# Editing a nanobody against an Alteromonas-distinct adhesin surface: the Alteribacter adhesin

The surface that the nanobody covered on the Alteribacter adhesin combined exposed β-strand edges, their adjoining loops and one side of a helix. It offered backbone hydrogen bonds and hydrophobic patches bordered by charged side chains.

Target sequence, possibly a single domain of the adhesin: MEITNEAKQFLQEMMTRKEVNTVRFFFAGMGCGSPQMGVRLEEAQPEDETMEINGVNVAIDPTIKGQSANVTLDFEEREGSRSIVLHGLDSCC

Starting nanobody sequence: EVQLQASGGGFVQPGGSLRLSCAASGYTLSTRDMGWFRQAPGKEREFVSAISSGGGDSTYYADSVKGRFTISRDNSKNTVYLQMNSLRAEDTATYYCAPVQISGGFVYEVINDYWGQGTQVTVSS

Here is the predicted structure of the unmutated complex.
Amino acid sequence: MEITNEAKQFLQEMMTRKEVNTVRFFFAGMGCGSPQMGVRLEEAQPEDETMEINGVNVAIDPTIKGQSANVTLDFEEREGSRSIVLHGLDSCC
Amino acid sequence: EVQLQASGGGFVQPGGSLRLSCAASGYTLSTRDMGWFRQAPGKEREFVSAISSGGGDSTYYADSVKGRFTISRDNSKNTVYLQMNSLRAEDTATYYCAPVQISGGFVYEVINDYWGQGTQVTVSS
């Protein structure tokens, strides 16, 4: 997983606002519905793999460690809204 | 400035129906993958449904709502809808809309600065 400098700056701003110092790459399970994953500002779970990337504390749900390996967290500003953008998701198709 | 306005919530009995709307000023919804999320007091925010920005408008649903909820989009009104049927007590929450990323059949929540206030849905017998 990589984090661009632009993403780092935005994440640090949001971490200060929310008083949370960790980006968590999470998995919300499989079922008959569509699977959900993503990134949130939240504390690591006990089972998470933790690391520091580009000066940012990261926690990764172990069930999605393989999927996270090629992901880049980038930054996008569009129409006045600011967001993290994920690159390198399951794009092998 | 971007404001995503979720509306259409209310009080309803079990088995009832509601239609939520997500509208924006200054933000084009037709070019974005959009999702609905909900959060009950004391619980983590959870995914409800998503719709792709593509011409085919692929739709995605959490297991708990599949078959009861329908997401749709009206690009002429810059609006995304969530039709909720057969409502249950466990559907009680504040509902939010936000952009998502959709890839490989997965819906990805991302960190952003434009989550709105949401709309309250209360299902009570």

Residues are numbered sequentially along each chain, without an antibody scheme. In the binder's CDR3, the backbones of Val107 and Glu109 paired with target Pro35, Met37 and Val39, while those of Ile111 and Asp113 paired with target Ile84 and Arg82. CDR1 lay against target Arg78 to Ser81, and framework Glu44 formed a salt bridge with target Arg40.

All structures and changes in binding were computed, and none was checked by experiment. Each candidate was made from, and compared with, the best design so far, called the parent.

## G104V and V107I

With G104V and V107I, the modelled interface deteriorated sharply. Binder Val107 had made backbone hydrogen bonds with target Pro35 and Met37, whereas isoleucine only grazed target Gln36 and Met37. Position 104 had no steady contact in either form. Lost glycine flexibility or added bulk at 107 may have disturbed the strand pairing.

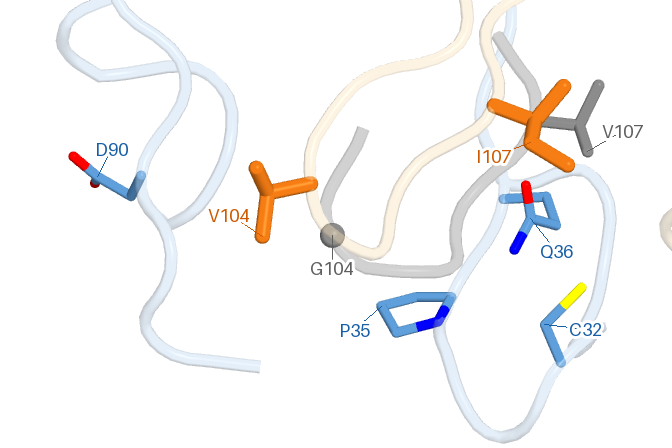
V107I and G104V near target Cys32, Pro35, Gln36 and Asp90, with old side chains gray, new ones orange and target residues blue. The close-ups each come from a single predicted structure, whose polar contacts are dashed; the text follows the consensus of the predictions, so the two can differ.

## Y27R and E109F

The candidate carrying Y27R and E109F was expected to be a weaker binder. Its Phe109 kept the backbone pairing and the contact with target Phe26, but lost the salt bridge to target Arg40 and the hydrogen bond to Gln36. In CDR1, Arg27 gave up the tyrosine's packing against target Ser81, and binder Thr28 released target Glu79. Either set of losses could have been responsible.

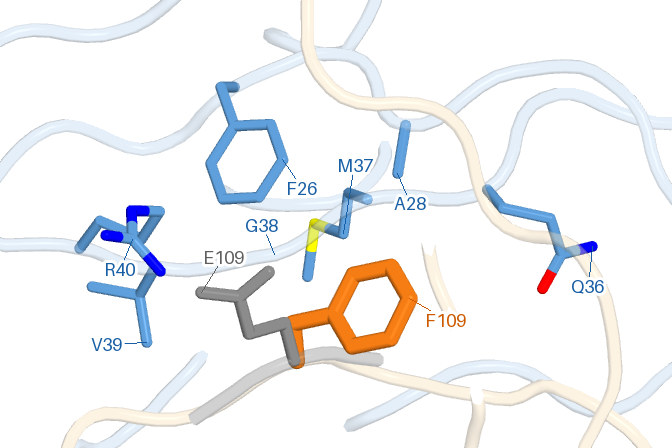
E109F beside target Phe26, Gln36 and Arg40.

## Y108N and D113R

Together, Y108N and D113R were predicted to be strongly deleterious, and the binder could not be placed reliably. The parent's Tyr108 had rested on target Met37, Leu86 and Leu89, and its Asp113 had formed a salt bridge with target Arg82. A small polar residue probably suited that hydrophobic patch poorly, while the new arginine risked charge repulsion.

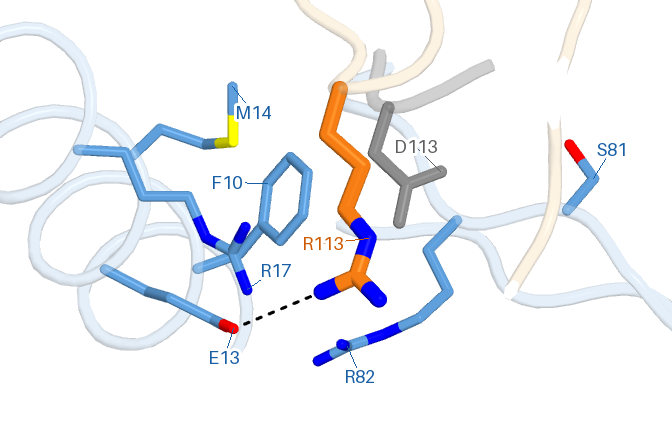
D113R near target Phe10, Arg17 and Arg82.

## Y27L and N112T

Y27L with N112T was predicted to be neutral, so the parent was retained. Binder Thr112 still lay against target Ser83 and added a hydrogen bond to the backbone of target Arg82. Binder Leu27 made only glancing contacts, however, and Val107 lost its backbone bond to target Met37. Gains and losses may have cancelled.

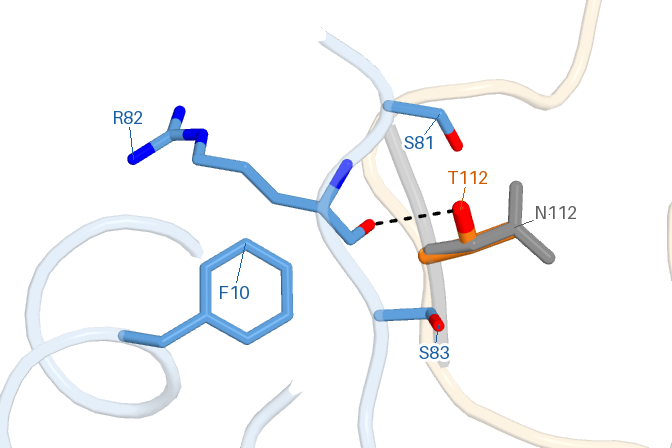
N112T beside target Ser81, Arg82 and Ser83.

## I111A and D113Y

The edits I111A and D113Y were predicted to be neutral and were not kept. Binder Ile111 had contacted target Val39, Arg40, Leu41 and Ile84; alanine reached only Val39, with which it formed a backbone bond. Binder Tyr113 left target Arg82 and lay along the helix at Phe10, Met14, Arg17 and Lys18. In this shifted pose, broader helix packing possibly offset the losses.

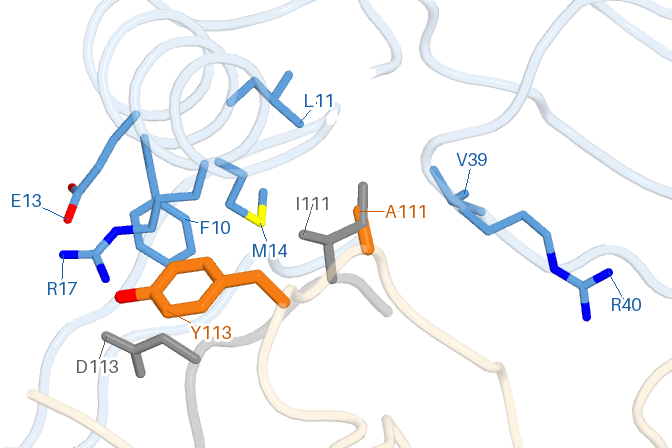
I111A and D113Y near target Phe10, Met14, Arg17 and Val39.

## G104H, E109D and D113L

After G104H, E109D and D113L, the modelled interface deteriorated and the pose moved. The binder's shorter Asp109 kept the salt bridge to target Arg40 but lost hydrogen bonds to Gln36 and Met37. Binder Leu113 surrendered all bonds to target Arg82, and His104 merely brushed the target's C-terminal tail. Poorer anchoring on both strands was a plausible cause.

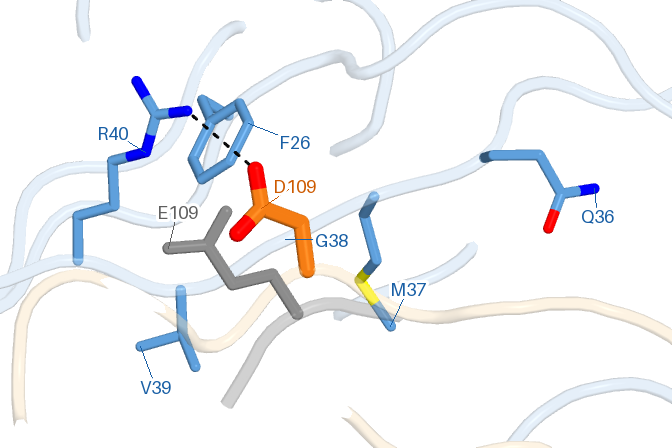
E109D beside target Gln36, Met37 and Arg40.

## E109H and V110W

Combining E109H and V110W was expected to give a weaker binder. Its His109 bonded to the backbone of target Ile84 instead of Met37 and Val39, and the salt bridge to target Arg40 vanished. Binder Trp110 leaned on that arginine, whereas valine had touched target Leu86. The two positions had effectively exchanged strands, suggesting that the original arrangement could not accommodate the pair.

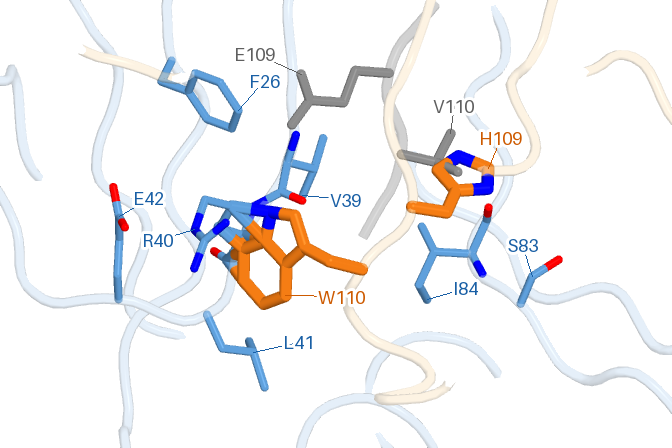
E109H and V110W near target Arg40 and Ile84, with the parent overlaid on the candidate's pose.

## Y27I, R32Y and Y108F

Y27I, R32Y and Y108F were jointly predicted to be neutral, leaving the parent in place. Binder Phe108 covered target Met37, Leu86 and Leu89 as tyrosine had, so the hydroxyl appeared dispensable. Binder Tyr32 exchanged a salt bridge with target Glu79 for a hydrogen bond to the backbone of Arg78, while the binder's Ile27 made only faint contact.

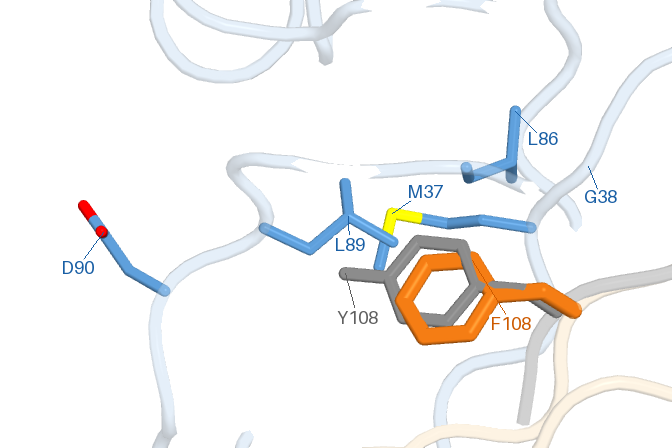
Y108F beside target Met37, Leu86 and Leu89.

## Y27D, I111G and N112A

The candidate with Y27D, I111G and N112A was expected to be a much weaker binder, and it yielded no dependable pose. The replaced side chains had contacted target Ser81, Ser83 and the hydrophobic site around Val39 and Ile84. Since alanine at 111 had been tolerated in another combination, glycine's flexibility or the accompanying edits may have contributed.

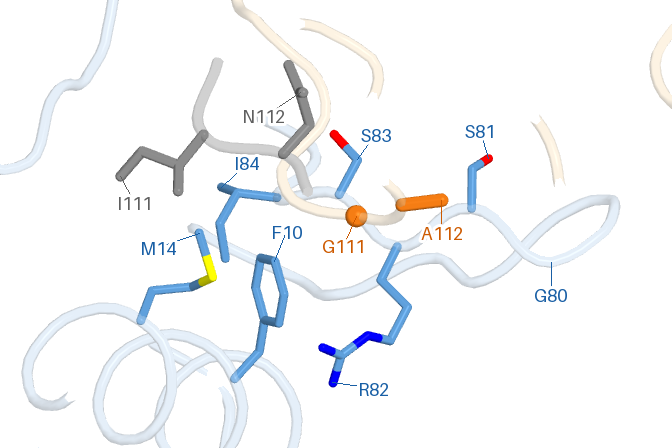
I111G and N112A, overlaid on the parent's pose, near target Met14, Ser83 and Ile84.

## T31G and N112D

T31G and N112D were predicted to be deleterious as a pair. Binder Asp112 still contacted target Ser83, and the backbone of binder Gly31 gained a bond to target Arg78. Nearby, binder Arg32 stopped packing against that arginine, and Thr28 lost its backbone bond to target Glu79. These mixed changes did not clearly explain the outcome.

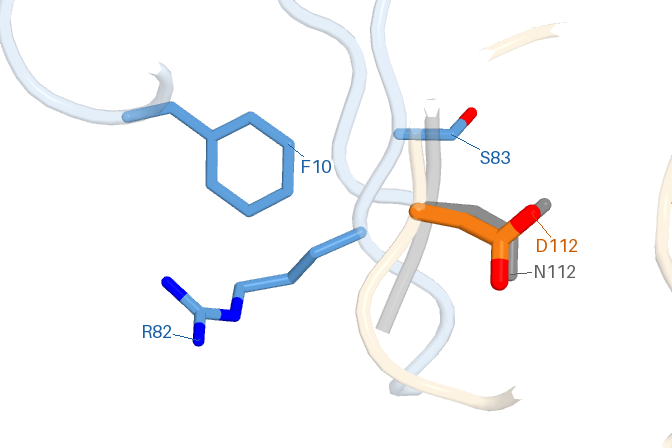
N112D near target Phe10, Arg82 and Ser83.

## G26H and R32Y

With G26H and R32Y, the modelled interface improved, and this candidate became the parent. Binder Tyr32 packed against target Arg78 without the former like-charge encounter, and replaced the salt bridge to Glu79 with a hydrogen bond. Binder His26 remained marginal, but neighbouring Tyr27 gained packing against target Glu79 and a hydrogen bond to Ser81. Relief of repulsion may have helped. Because R32Y had also appeared in a neutral candidate, any benefit probably depended on context, such as His26 or the retained Tyr27 in CDR1.

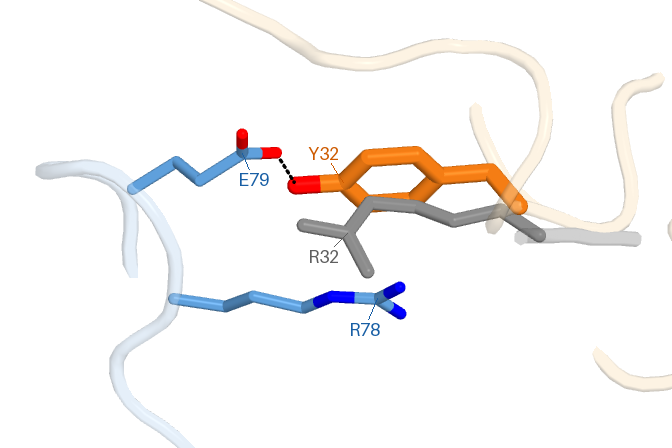
R32Y beside target Arg78 and Glu79.

## G105Q and D113F

Adding G105Q and D113F to the new parent was predicted to be highly deleterious, and no trustworthy complex emerged. Phenylalanine could not reproduce the aspartate's salt bridge to target Arg82. Yet an aromatic residue at 113 had been tolerated alongside I111A, so replacing the glycine near target Pro35 may also have mattered.

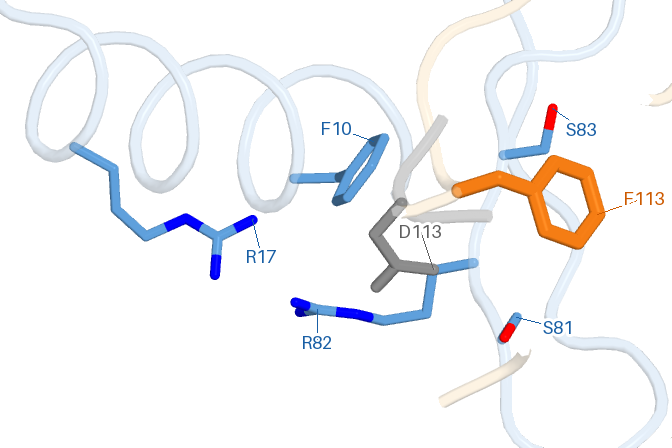
D113F, overlaid on the parent's pose, near target Phe10, Arg17 and Arg82.

## T31Y and N112E

T31Y with N112E was expected to produce a far weaker binder, whose placement was uncertain. In the parent, Thr31 had hydrogen-bonded to target Arg78, and Asn112 had rested on target Ser83. Tyrosine may have crowded CDR1. Both acidic edits at 112 had now fared poorly, although each came with an edit at 31.

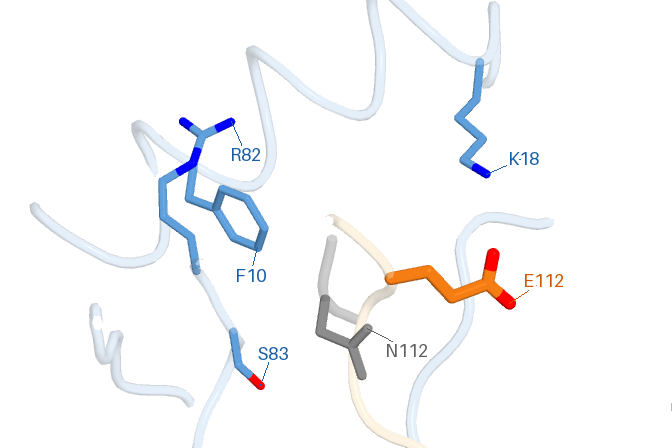
N112E, overlaid on the parent's pose, near target Lys18, Arg82 and Ser83.

## T31S, E109F and N112G

Under T31S, E109F and N112G, the modelled interface deteriorated severely, leaving no reliable contacts to inspect. E109F again removed a charge partner of target Arg40. Glycine at 112 may additionally have loosened CDR3, and an effect of the conservative serine edit could not be excluded.

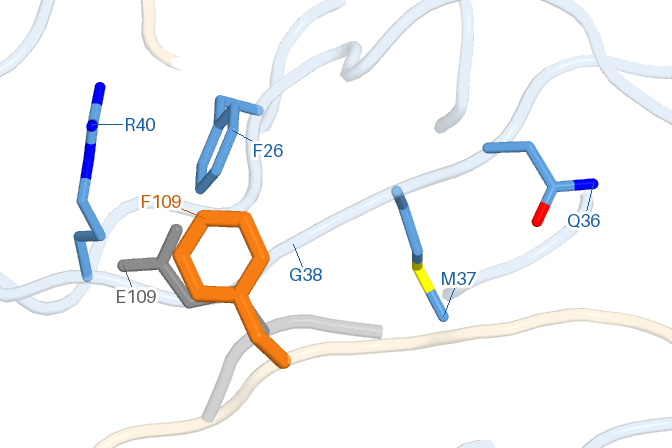
E109F near target Phe26, Met37 and Arg40.

## G104T, I111K and D113K

The combination of G104T, I111K and D113K was predicted to be strongly deleterious and gave no credible pose. The parent's Ile111 had nestled among target Leu11, Met14, Val39, Leu41 and Ile84, where burying a charge would probably be costly. Lysine at 113 reversed the charge facing target Arg82, and threonine at 104 may have restricted the loop.

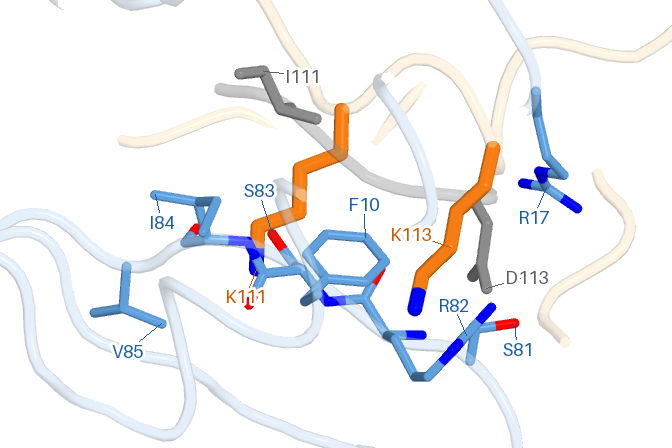
I111K and D113K, overlaid on the parent's pose, near target Arg17, Arg82 and Ile84.

## H26Q, F106W and D113E

The combination of H26Q, F106W and D113E was predicted to be beneficial and was carried forward. Binder Glu113 retained the bonds to target Arg82 and added a salt bridge to Arg17 and packing against Phe10, plausibly through its longer reach. Binder Trp106 stayed on target Pro35 and Met37 while exchanging Cys92 for Phe27. Binder Gln26 gained a hydrogen bond to the backbone of target Glu79. Each edit made new contacts, so none could be credited alone.

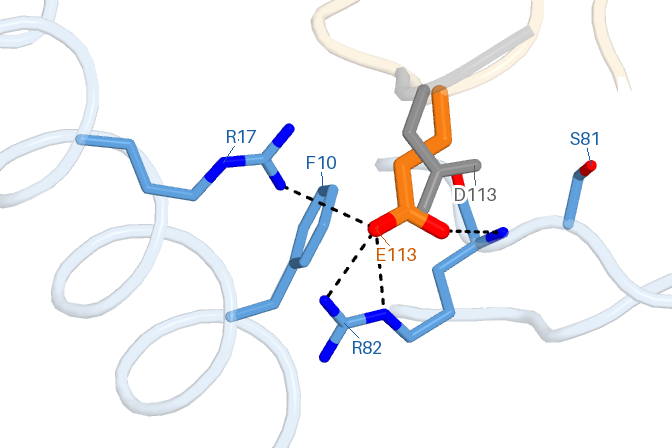
D113E beside target Phe10, Arg17 and Arg82.

## Y27S, Q101P and E113Y

Y27S, Q101P and E113Y were expected to make a much weaker binder, and its orientation was unresolved. Tyrosine at 113 could not form the salt bridges to target Arg17 and Arg82, and serine lacked the ring that had covered target Glu79 and Ser81. Proline removed the side chain bonded to the backbone of target Leu86 and may also have distorted CDR3.

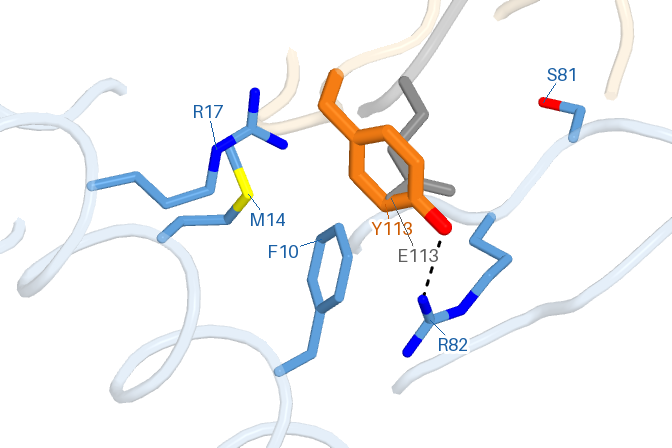
E113Y near target Phe10, Met14, Arg17 and Arg82.

## Y27K, S103W and V110W

With Y27K, S103W and V110W, the modelled interface deteriorated greatly, and no convincing arrangement was found. The parent's small Ser103 had contacted target Leu89, and its Val110 had fitted against target Ile84 and Leu86. Tryptophans may have overfilled these spaces, while lysine removed the aromatic packing at position 27.

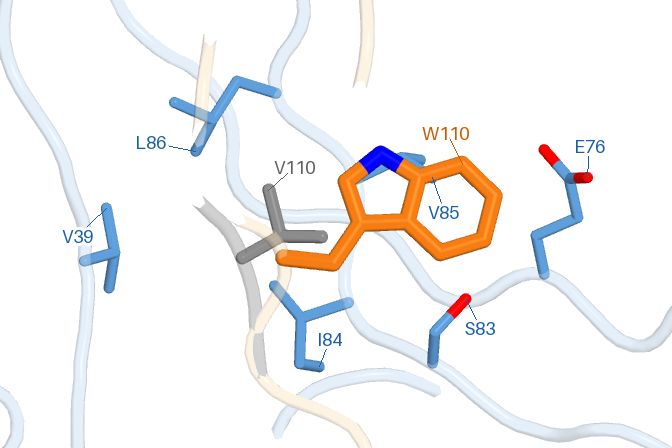
V110W near target Val39, Ile84 and Leu86.

## The final design and the target's preferences

The best design overall was the candidate made by H26Q, F106W and D113E. It differed from the start by G26Q, R32Y, F106W and D113E and was expected to be a stronger binder, although its interface was predicted with only moderate confidence.

Final sequence: EVQLQASGGGFVQPGGSLRLSCAASQYTLSTYDMGWFRQAPGKEREFVSAISSGGGDSTYYADSVKGRFTISRDNSKNTVYLQMNSLRAEDTATYYCAPVQISGGWVYEVINEYWGQGTQVTVSS

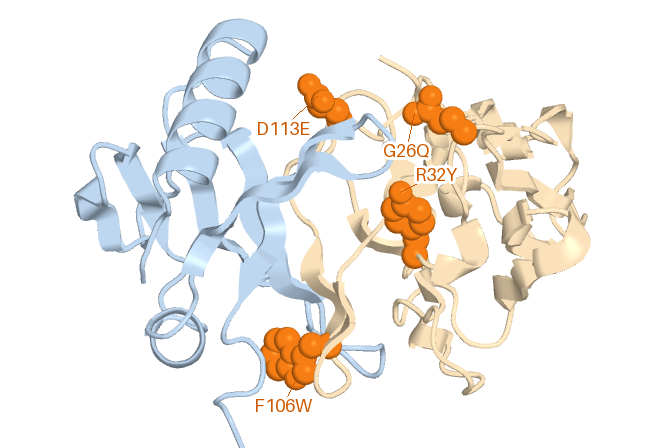
The final complex, with the target pale blue, the binder pale orange and side chains that differ from the start as orange spheres.

The predictions favored a CDR3 whose backbone paired with both target strands through positions 107, 109, 111 and 113. They favored glutamate at 109, facing target Arg40, and at 113, reaching target Arg17 and Arg82. Aromatic residues at 106 and 108 covered the hydrophobic surface around target Met37, supported by a compact valine at 110 and an aliphatic residue at 111. In CDR1, the preferred design set tyrosines at 27 and 32, and hydrogen-bonding residues at 26, 28 and 31, against target Arg78 to Ser81.

The predictions disfavored candidates with positive charge at 111 or 113, acids at 112, tryptophan at 110, or replacements for binder Glu109, Gly104 or Gly105. Because every candidate combined edits, these preferences remained inferences about individual positions.